The target is a DNA-binding HxlR family transcriptional regulator from Methanococcus maripaludis.

Target sequence: MILKILSKKHVKEILKTIESHKSIYYGQLKKETGLNSGNLSKLLNELLDFGFITKEEVPTDTKIINVYYDLTEKGKEALKVYEIIDRLS

Starting nanobody, numbered sequentially along its chain: QVQLQESGGGLVQAGGSLRLSCAASGYTDDIDVMAWYRQAPGKEREFVAAIYFDGSINYADSVKGRFTISRDNAKNTVYLQMNSLKPEDTAVYYCAAIEFLEYGDETYWGQGTQVTVSS

Computed backbone of the complex, before any changes:
Amino acid sequence: MILKILSKKHVKEILKTIESHKSIYYGQLKKETGLNSGNLSKLLNELLDFGFITKEEVPTDTKIINVYYDLTEKGKEALKVYEIIDRLS
Amino acid sequence: QVQLQESGGGLVQAGGSLRLSCAASGYTDDIDVMAWYRQAPGKEREFVAAIYFDGSINYADSVKGRFTISRDNAKNTVYLQMNSLKPEDTAVYYCAAIEFLEYGDETYWGQGTQVTVSS
């Protein structure tokens, strides 16, 4: 299950992008990964469900909610899996 | 360039129901939120409901329990089911499509559809 999710296209890129920003606004994450809203949101929901990331919801004046993402400790450990794979390759 | 077309407005008696539709066309792949706002004469535009990229939904307190927002992704269409309508729900209802950008957002507006609730 965990290796299956970590092997999905774009997941490594998403996790590394979140790590590099220490709490990244969704709009910036979308811009930096180049993913459209549907593809990105699906992967983010999976990463949330497995506990690799957290989200923070911030209301605005227009009542639209802005979302920020950060890595959990489990998410930081997941990045080490990619480092191990690189060494074995 | 997103274009929005609302429909379904009209005149209804208090306690009645209406279903609004908003069809989106153009560059819709990056739309993150579809939302409804409304504006009564002489008042500021106010938030009604939104459905987000992750499927989450929020409502204004004044409509919670009476209104339901939903989406048909195959048709690029969002709906607002309005039940138990009250005279204070009378307004022009606007569909909005919101794209989150690197810094800030961009909002596309429909032309609006009139909802009139008589007592």
């Amino acid at each position: 299950m965990i290796l299956k999710i970590l092997s999905k296209k774009h997941v490594k890129e998403i996790l590394k992008t979140i790590e590099s920003h220490k709490s990244i606004y969704y709009g910036q994450l979308k811009k930096e990964t180049g993913l459209n809203s549907g593809n990105l949101s699906k992967l983010l929901n999976e990463l949330l469900d497995f506990g690799f990331i957290t989200k923070e919801e911030v209301p605005t004046d227009t009542k639209i909610i802005n979302v920020y993402y950060d890595l959990t400790e489990k998410g930081k450990e997941a990045l080490k899996v990619y480092e191990i794979i690189d060494r074995l390759s | 360039q997103v274009q929005l077309q609302e429909s379904g407005g009209g005149l209804v008696q208090a306690g009645g129901s209406l279903r609004l539709s908003c069809a989106a066309s153009g560059y819709t792949d990056d739309i993150d939120v579809m939302a409804w706002y409304r504006q009564a004469p002489g008042k500021e535009r106010e938030f009604v409901a939104a459905i987000y990229f992750d499927g989450s939904i929020n409502y204004a307190d004044s409509v919670k329990g009476r209104f339901t927002i939903s989406r048909d992704n195959a048709k690029n269409t969002v709906y607002l089911q309005m039940n138990s309508l009250k005279p204070e729900d009378t307004a022009v209802y606007y569909c909005a499509a919101i794209e989150f950008l690197e810094y800030g957002d961009e909002t596309y507006w429909g032309q609006g559809t009139q909802v009139t609730v008589s007592s």

All structures and binding effects here are computed, not measured.

The binder's Ala50, in CDR2, only grazes target Ile64. Is binding predicted to be lost with A50I? Yes, it declines sharply. No reliable bound arrangement emerges, so contacts cannot explain the loss, though there may be no room for a branched side chain.

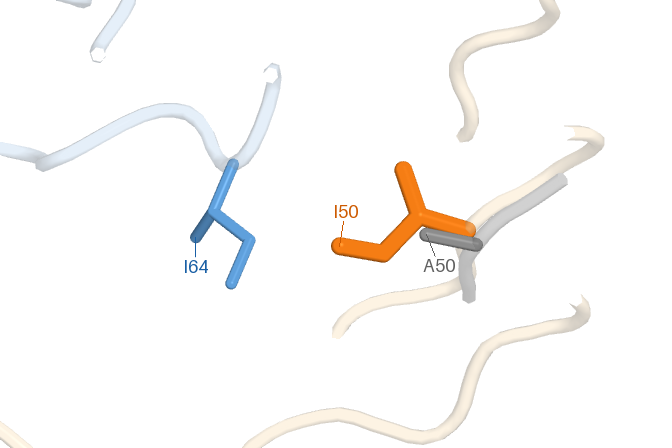
A50I beside target Ile64, with the old side chain gray, the new one orange and target residues blue. Throughout, dashed lines are the polar contacts of just the one model drawn; only those that persist from model to model count as bonds in the text.

The binder's Asp54, also in CDR2, forms a salt bridge with target Lys55. For predicted binding, is D54F an upgrade or a downgrade? An upgrade, and it becomes the parent, the design that later trials build on and are compared with. Phe54 packs against target Val67, and binder Ser56 gains a hydrogen bond to target Glu57. Burying nonpolar surface may repay the lost salt bridge, although contacts also shift elsewhere.

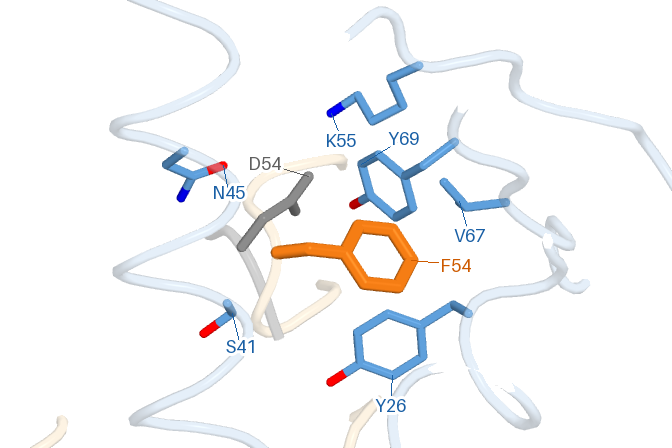
D54F with nearby target residues, including Lys55 and Val67.

Binder Phe53 lightly touches target Ser37 and Ser41, while in CDR3, Glu99 grazes target Lys30 and binder Leu101 skims target Tyr25, Gly27 and Gln28. Is F53I+E99D+L101I likely to gain or lose affinity? Likely to gain, and all three substitutions enter the parent. Ile53 settles against both serines, Asp99 forms a salt bridge with target Lys30, and binder Ile101 stays peripheral. The closer fit and the charge pair are plausible contributors, but neither is tested alone.

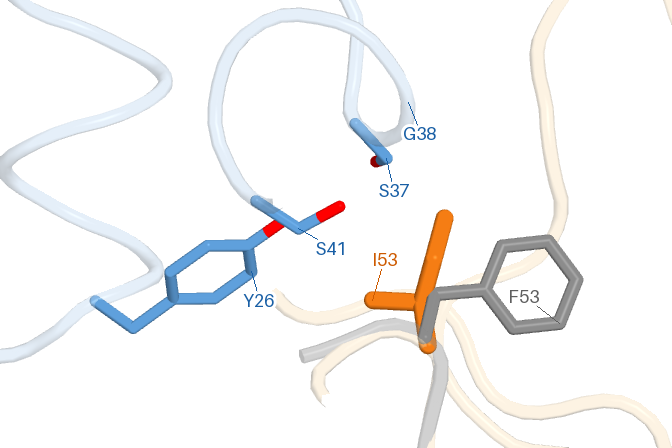
F53I with target Tyr26, Ser37, Gly38 and Ser41.

In CDR1, Asp32 hydrogen-bonds to target Tyr26 and Ser37, rests against that tyrosine and pairs with target Lys30. Does modelled binding suffer with D32W? Yes, severely. The complex can no longer be placed with confidence. Tryptophan lacks the negative charge and is probably too bulky for this polar site.

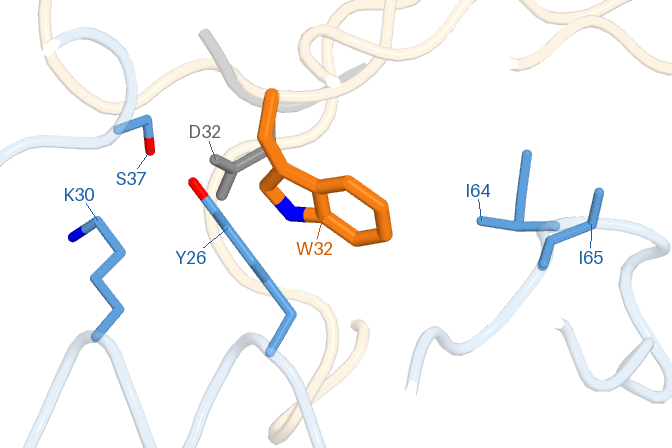
D32W with target residues including Tyr26, Lys30 and Ser37.

Binder Ser56 hydrogen-bonds to target Glu57, binder Ile101 skims the surface, and binder Gly104 bonds through its backbone to target Tyr25. Is S56I+I101G+G104P a predicted upgrade or downgrade? A downgrade. Ile56 lies against the glutamate without a hydrogen bond, Gly101 makes little contact, and Pro104 loses hold of the tyrosine, which bonds to binder Asp105 instead. Losing the original hydrogen bonds may be the cost.

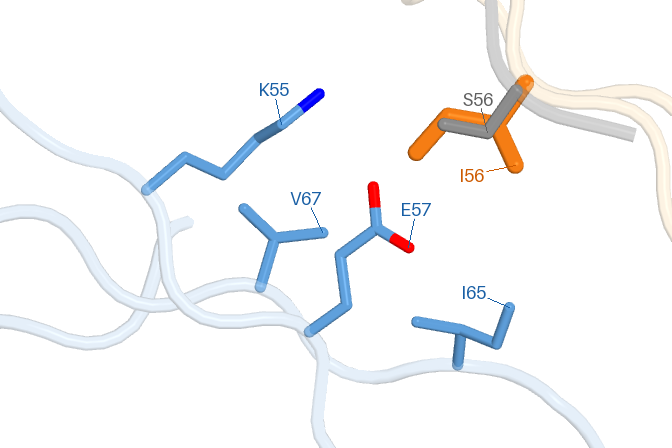
S56I with target Lys55, Glu57, Ile65 and Val67.

Asp30 in the parent's CDR1 rests against target Gly38. Should D30P gain or lose affinity? Likely neither; affinity probably holds, and the parent stays. Pro30 only brushes target Ser37 and Gly38, suggesting that the aspartate side chain adds little.

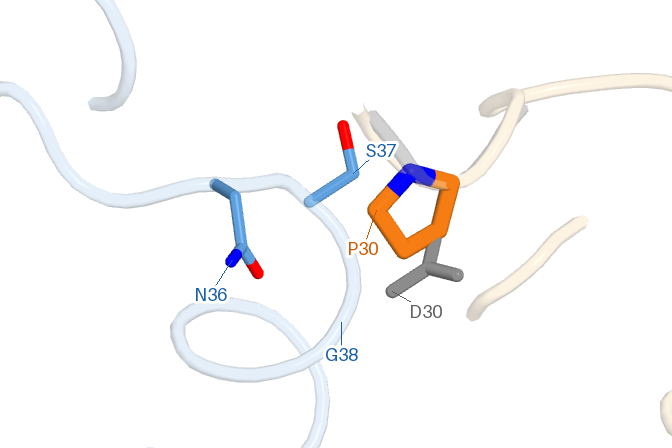
D30P with target Asn36, Ser37 and Gly38.

In CDR2, Tyr52 lies against target Ile64 and Ile65, both in a strand, and hydrogen-bonds to the latter's backbone. Binder Ser56 and Gly104 bond to target Glu57 and Tyr25, respectively. Is binding expected to fall with Y52D+S56N+G104S? Yes, steeply. Asp52 scarcely reaches target Ile65 and binder Ser104 has no stable contact, although Asn56 keeps the bond to the glutamate. A short, charged residue probably covers the isoleucines poorly, but the blame cannot be apportioned.

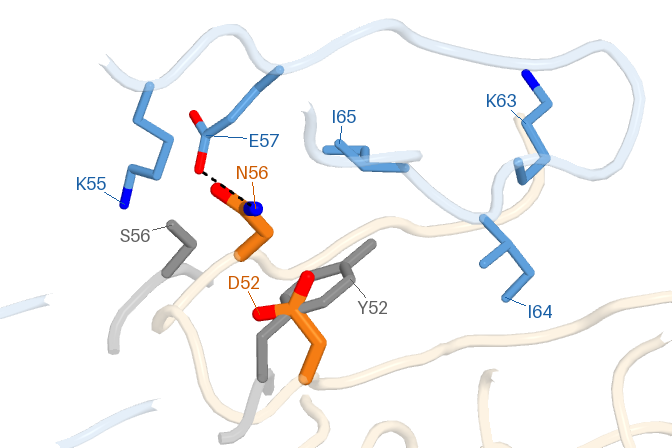
Y52D+S56N with target residues including Glu57, Ile64 and Ile65.

The next trial replaces only binder Tyr52, with its packing and hydrogen bond along that strand. For modelled binding, is Y52I an upgrade or a downgrade? A large downgrade. Ile52 still meets target Ile65, but the backbone bond and the contact with target Ile64 vanish, as does binder Asn58's bond to target Lys63. Hydrophobicity alone seems insufficient.

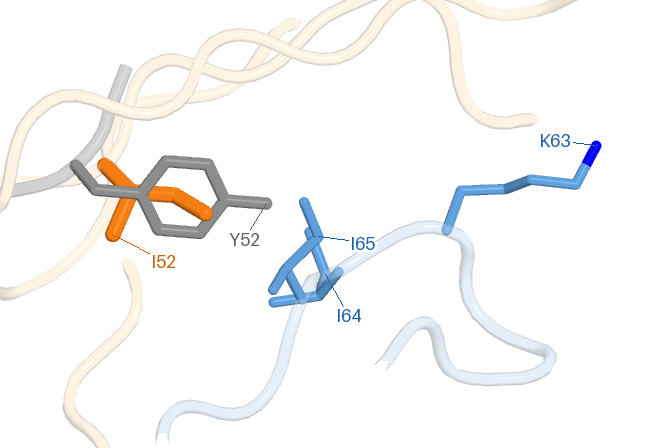
Y52I with target Lys63, Ile64 and Ile65.

Phe100 in CDR3 nestles among target Tyr25, Tyr26 and Ile64, its backbone bonding to target Lys30. Is F100S likely to gain or lose affinity? Likely to lose a great deal. Of those partners, Ser100 retains only target Tyr26, and binder Gly104 also loses its hydrogen bond. Serine appears too small and polar for this largely nonpolar patch.

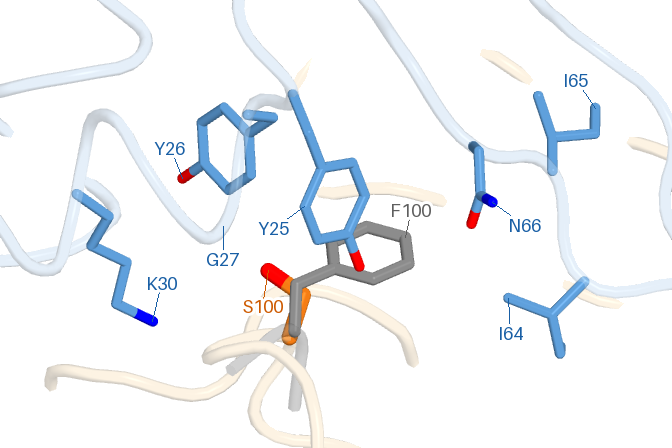
F100S with target residues including Tyr25, Tyr26, Lys30 and Ile64.

The parent's Tyr52 offers target Ile64 and Ile65 a ring tipped with a hydroxyl. Is predicted binding lost with Y52T? Yes, it drops heavily. There is no trustworthy model of the contacts, but threonine's hydroxyl presumably sits on too short a side chain to stand in for tyrosine's.

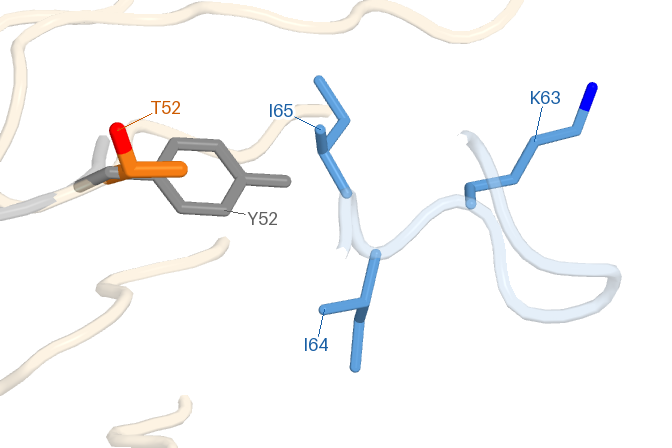
Y52T with target Lys63, Ile64 and Ile65.

Binder Phe100 spans target Tyr25, Tyr26 and Ile64. Is F100I an expected upgrade or downgrade for binding? A downgrade, though milder than with serine. Ile100 keeps both tyrosine contacts and the backbone bond to target Lys30, but misses target Ile64. An aliphatic side chain seems to do only part of the ring's job.

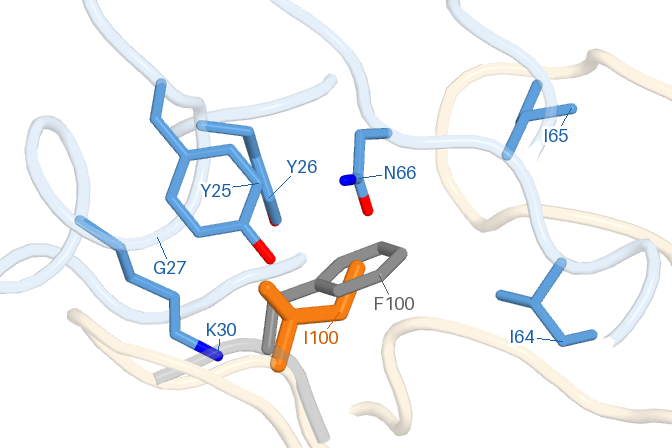
F100I with target residues including Tyr25, Tyr26 and Ile64.

Along CDR2, Tyr52 grips target Ile64 and Ile65, binder Phe54 meets target Val67, and binder Asn58 touches target Ile65 while bonding to the backbone of target Lys63. Is affinity likely to rise or fall with Y52P+F54L+N58R? Likely to fall a long way. Pro52 makes no lasting contact, Leu54 shifts to target Ser41, Leu44 and Tyr69, and binder Arg58 preserves the asparagine's contacts. Given the single substitutions at position 52, losing the tyrosine could be explanation enough.

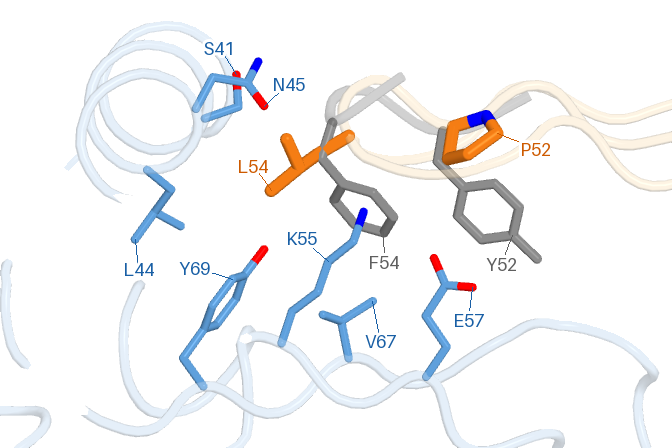
Y52P+F54L with target residues including Ser41, Leu44, Val67 and Tyr69.

Binder Ile53 fits against target Ser37 and Ser41, whereas binder Ile101 is peripheral and Asp105 has no steady partner. Does computed binding weaken with I53F+I101G+D105E? Yes, greatly. Phe53 only grazes target Ser41, the other new residues touch the target faintly, and binder Gly104 loses its bond to target Tyr25. Looser contact in both CDR2 and CDR3 may be responsible.

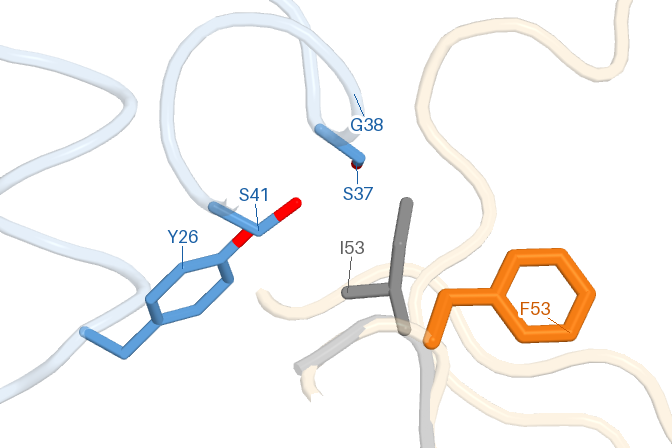
I53F with target Tyr26, Ser37, Gly38 and Ser41.

Binder Asn58 bonds to the backbone of target Lys63 and leans on target Ile65. Is N58S a predicted upgrade or downgrade? Neither; it is a sideways move and is not kept. Ser58 merely brushes that isoleucine. The lost bond may be dispensable, or offset by new contacts such as binder Phe54's with target Tyr26 and Ser41.

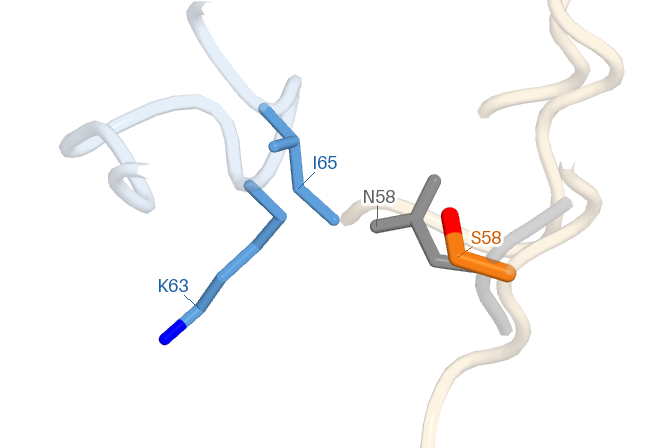
N58S with target Lys63 and Ile65.

In CDR1, Asp29 contacts target Asn36 and bonds to the backbone of target Ser37. Is D29K likely to gain or lose affinity? Probably neither, so the parent is unchanged. Lys29 finds no consistent partner, which suggests that this side chain carries little of the interface.

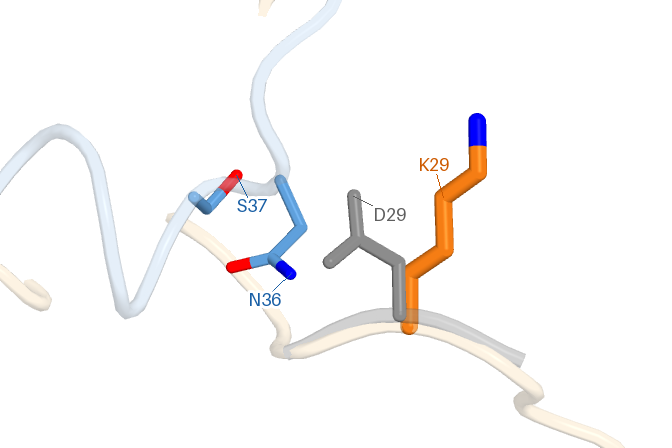
D29K with target Asn36 and Ser37.

The parent's Phe54 sits against target Val67. Is predicted binding lost with F54D, which restores the starting residue? No, it is gained, and this variant becomes the parent. Asp54 recovers the salt bridge with target Lys55, and the CDR1 backbone regains hydrogen bonds to target Lys30 and Ser37. The opposite substitution was favored earlier, so the preference here apparently depends on the changes since made at binder positions 53, 99 and 101.

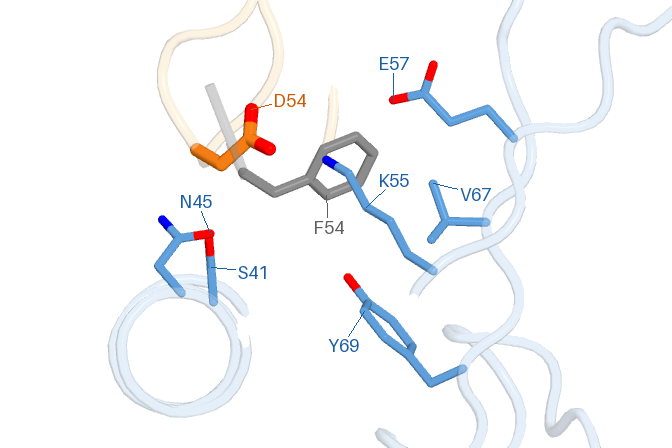
F54D with target residues including Lys55, Glu57 and Val67.

Binder Ile53 now contacts target Ser37, Gly38 and Ser41, binder Ile101 remains peripheral, and Gly104 bonds to target Tyr25. For modelled binding, is I53F+I101L+G104D an upgrade or a downgrade? A large downgrade. Phe53 moves onto target Tyr26 and Ser41, binder Leu101 makes little contact, and Asp104 loses the backbone bond. Every replacement of Gly104 has broken that bond, hinting that the loop needs glycine's flexibility, though none is tested alone.

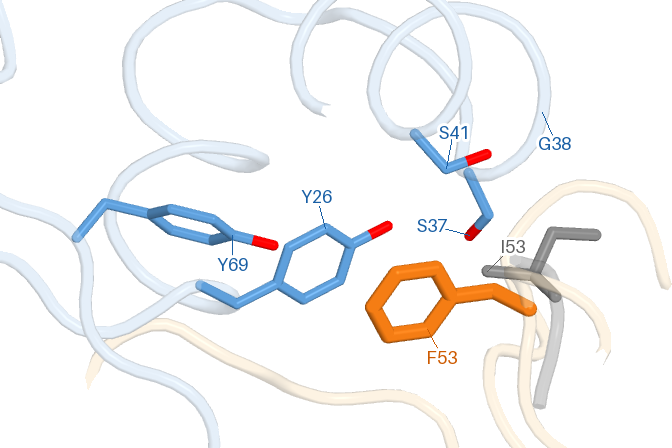
I53F with target Tyr26, Ser37, Gly38, Ser41 and Tyr69.

Binder Asp54 pairs with target Lys55, binder Ile98 touches target Ile64, and binder Glu102 lies against target Gln28 and Lys31, near the like-charged target Glu32. Is D54Y+I98T+E102D likely to gain or lose affinity? Likely to lose heavily. Tyr54 packs against target Tyr26 and Val67, and binder Asp102 forms a salt bridge with target Lys31. However, binder Thr98 and Val33 both let go of target Ile64, and uncovering it may outweigh those gains.

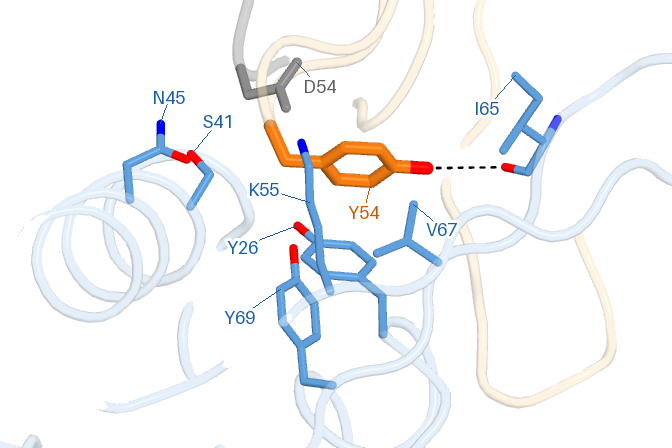
D54Y with target residues including Tyr26, Lys55, Ile65 and Val67.

The best design overall carries F53I+E99D+L101I, with position 54 back at aspartate, and is predicted to bind far better than the start: QVQLQESGGGLVQAGGSLRLSCAASGYTDDIDVMAWYRQAPGKEREFVAAIYIDGSINYADSVKGRFTISRDNAKNTVYLQMNSLKPEDTAVYYCAAIDFIEYGDETYWGQGTQVTVSS

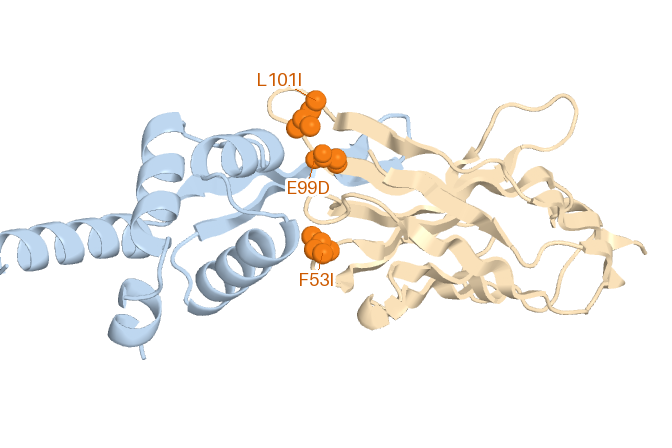
The final complex, with the target pale blue, the binder pale orange and side chains that differ from the start as orange spheres.

The predictions favor two aromatic anchors on the binder: Tyr52, which packs and hydrogen-bonds at target Ile65, and Phe100, which spans target Tyr25, Tyr26 and Ile64. They also favor aspartates facing lysines, with binder Asp32 and Asp99 at target Lys30 and, in the final context, binder Asp54 at target Lys55. The best design has Ile53 against the target helix around Ser37, nonpolar Ile98 on target Ile64, and glycine at binder position 104, although the evidence for these and for Asp99 comes only from combined substitutions.

Binder positions 29, 30 and 58 tolerate the single substitutions tried. The predictions argue against adding bulk at Ala50 or Asp32, shrinking either aromatic anchor, and giving up the nonpolar cover on target Ile64.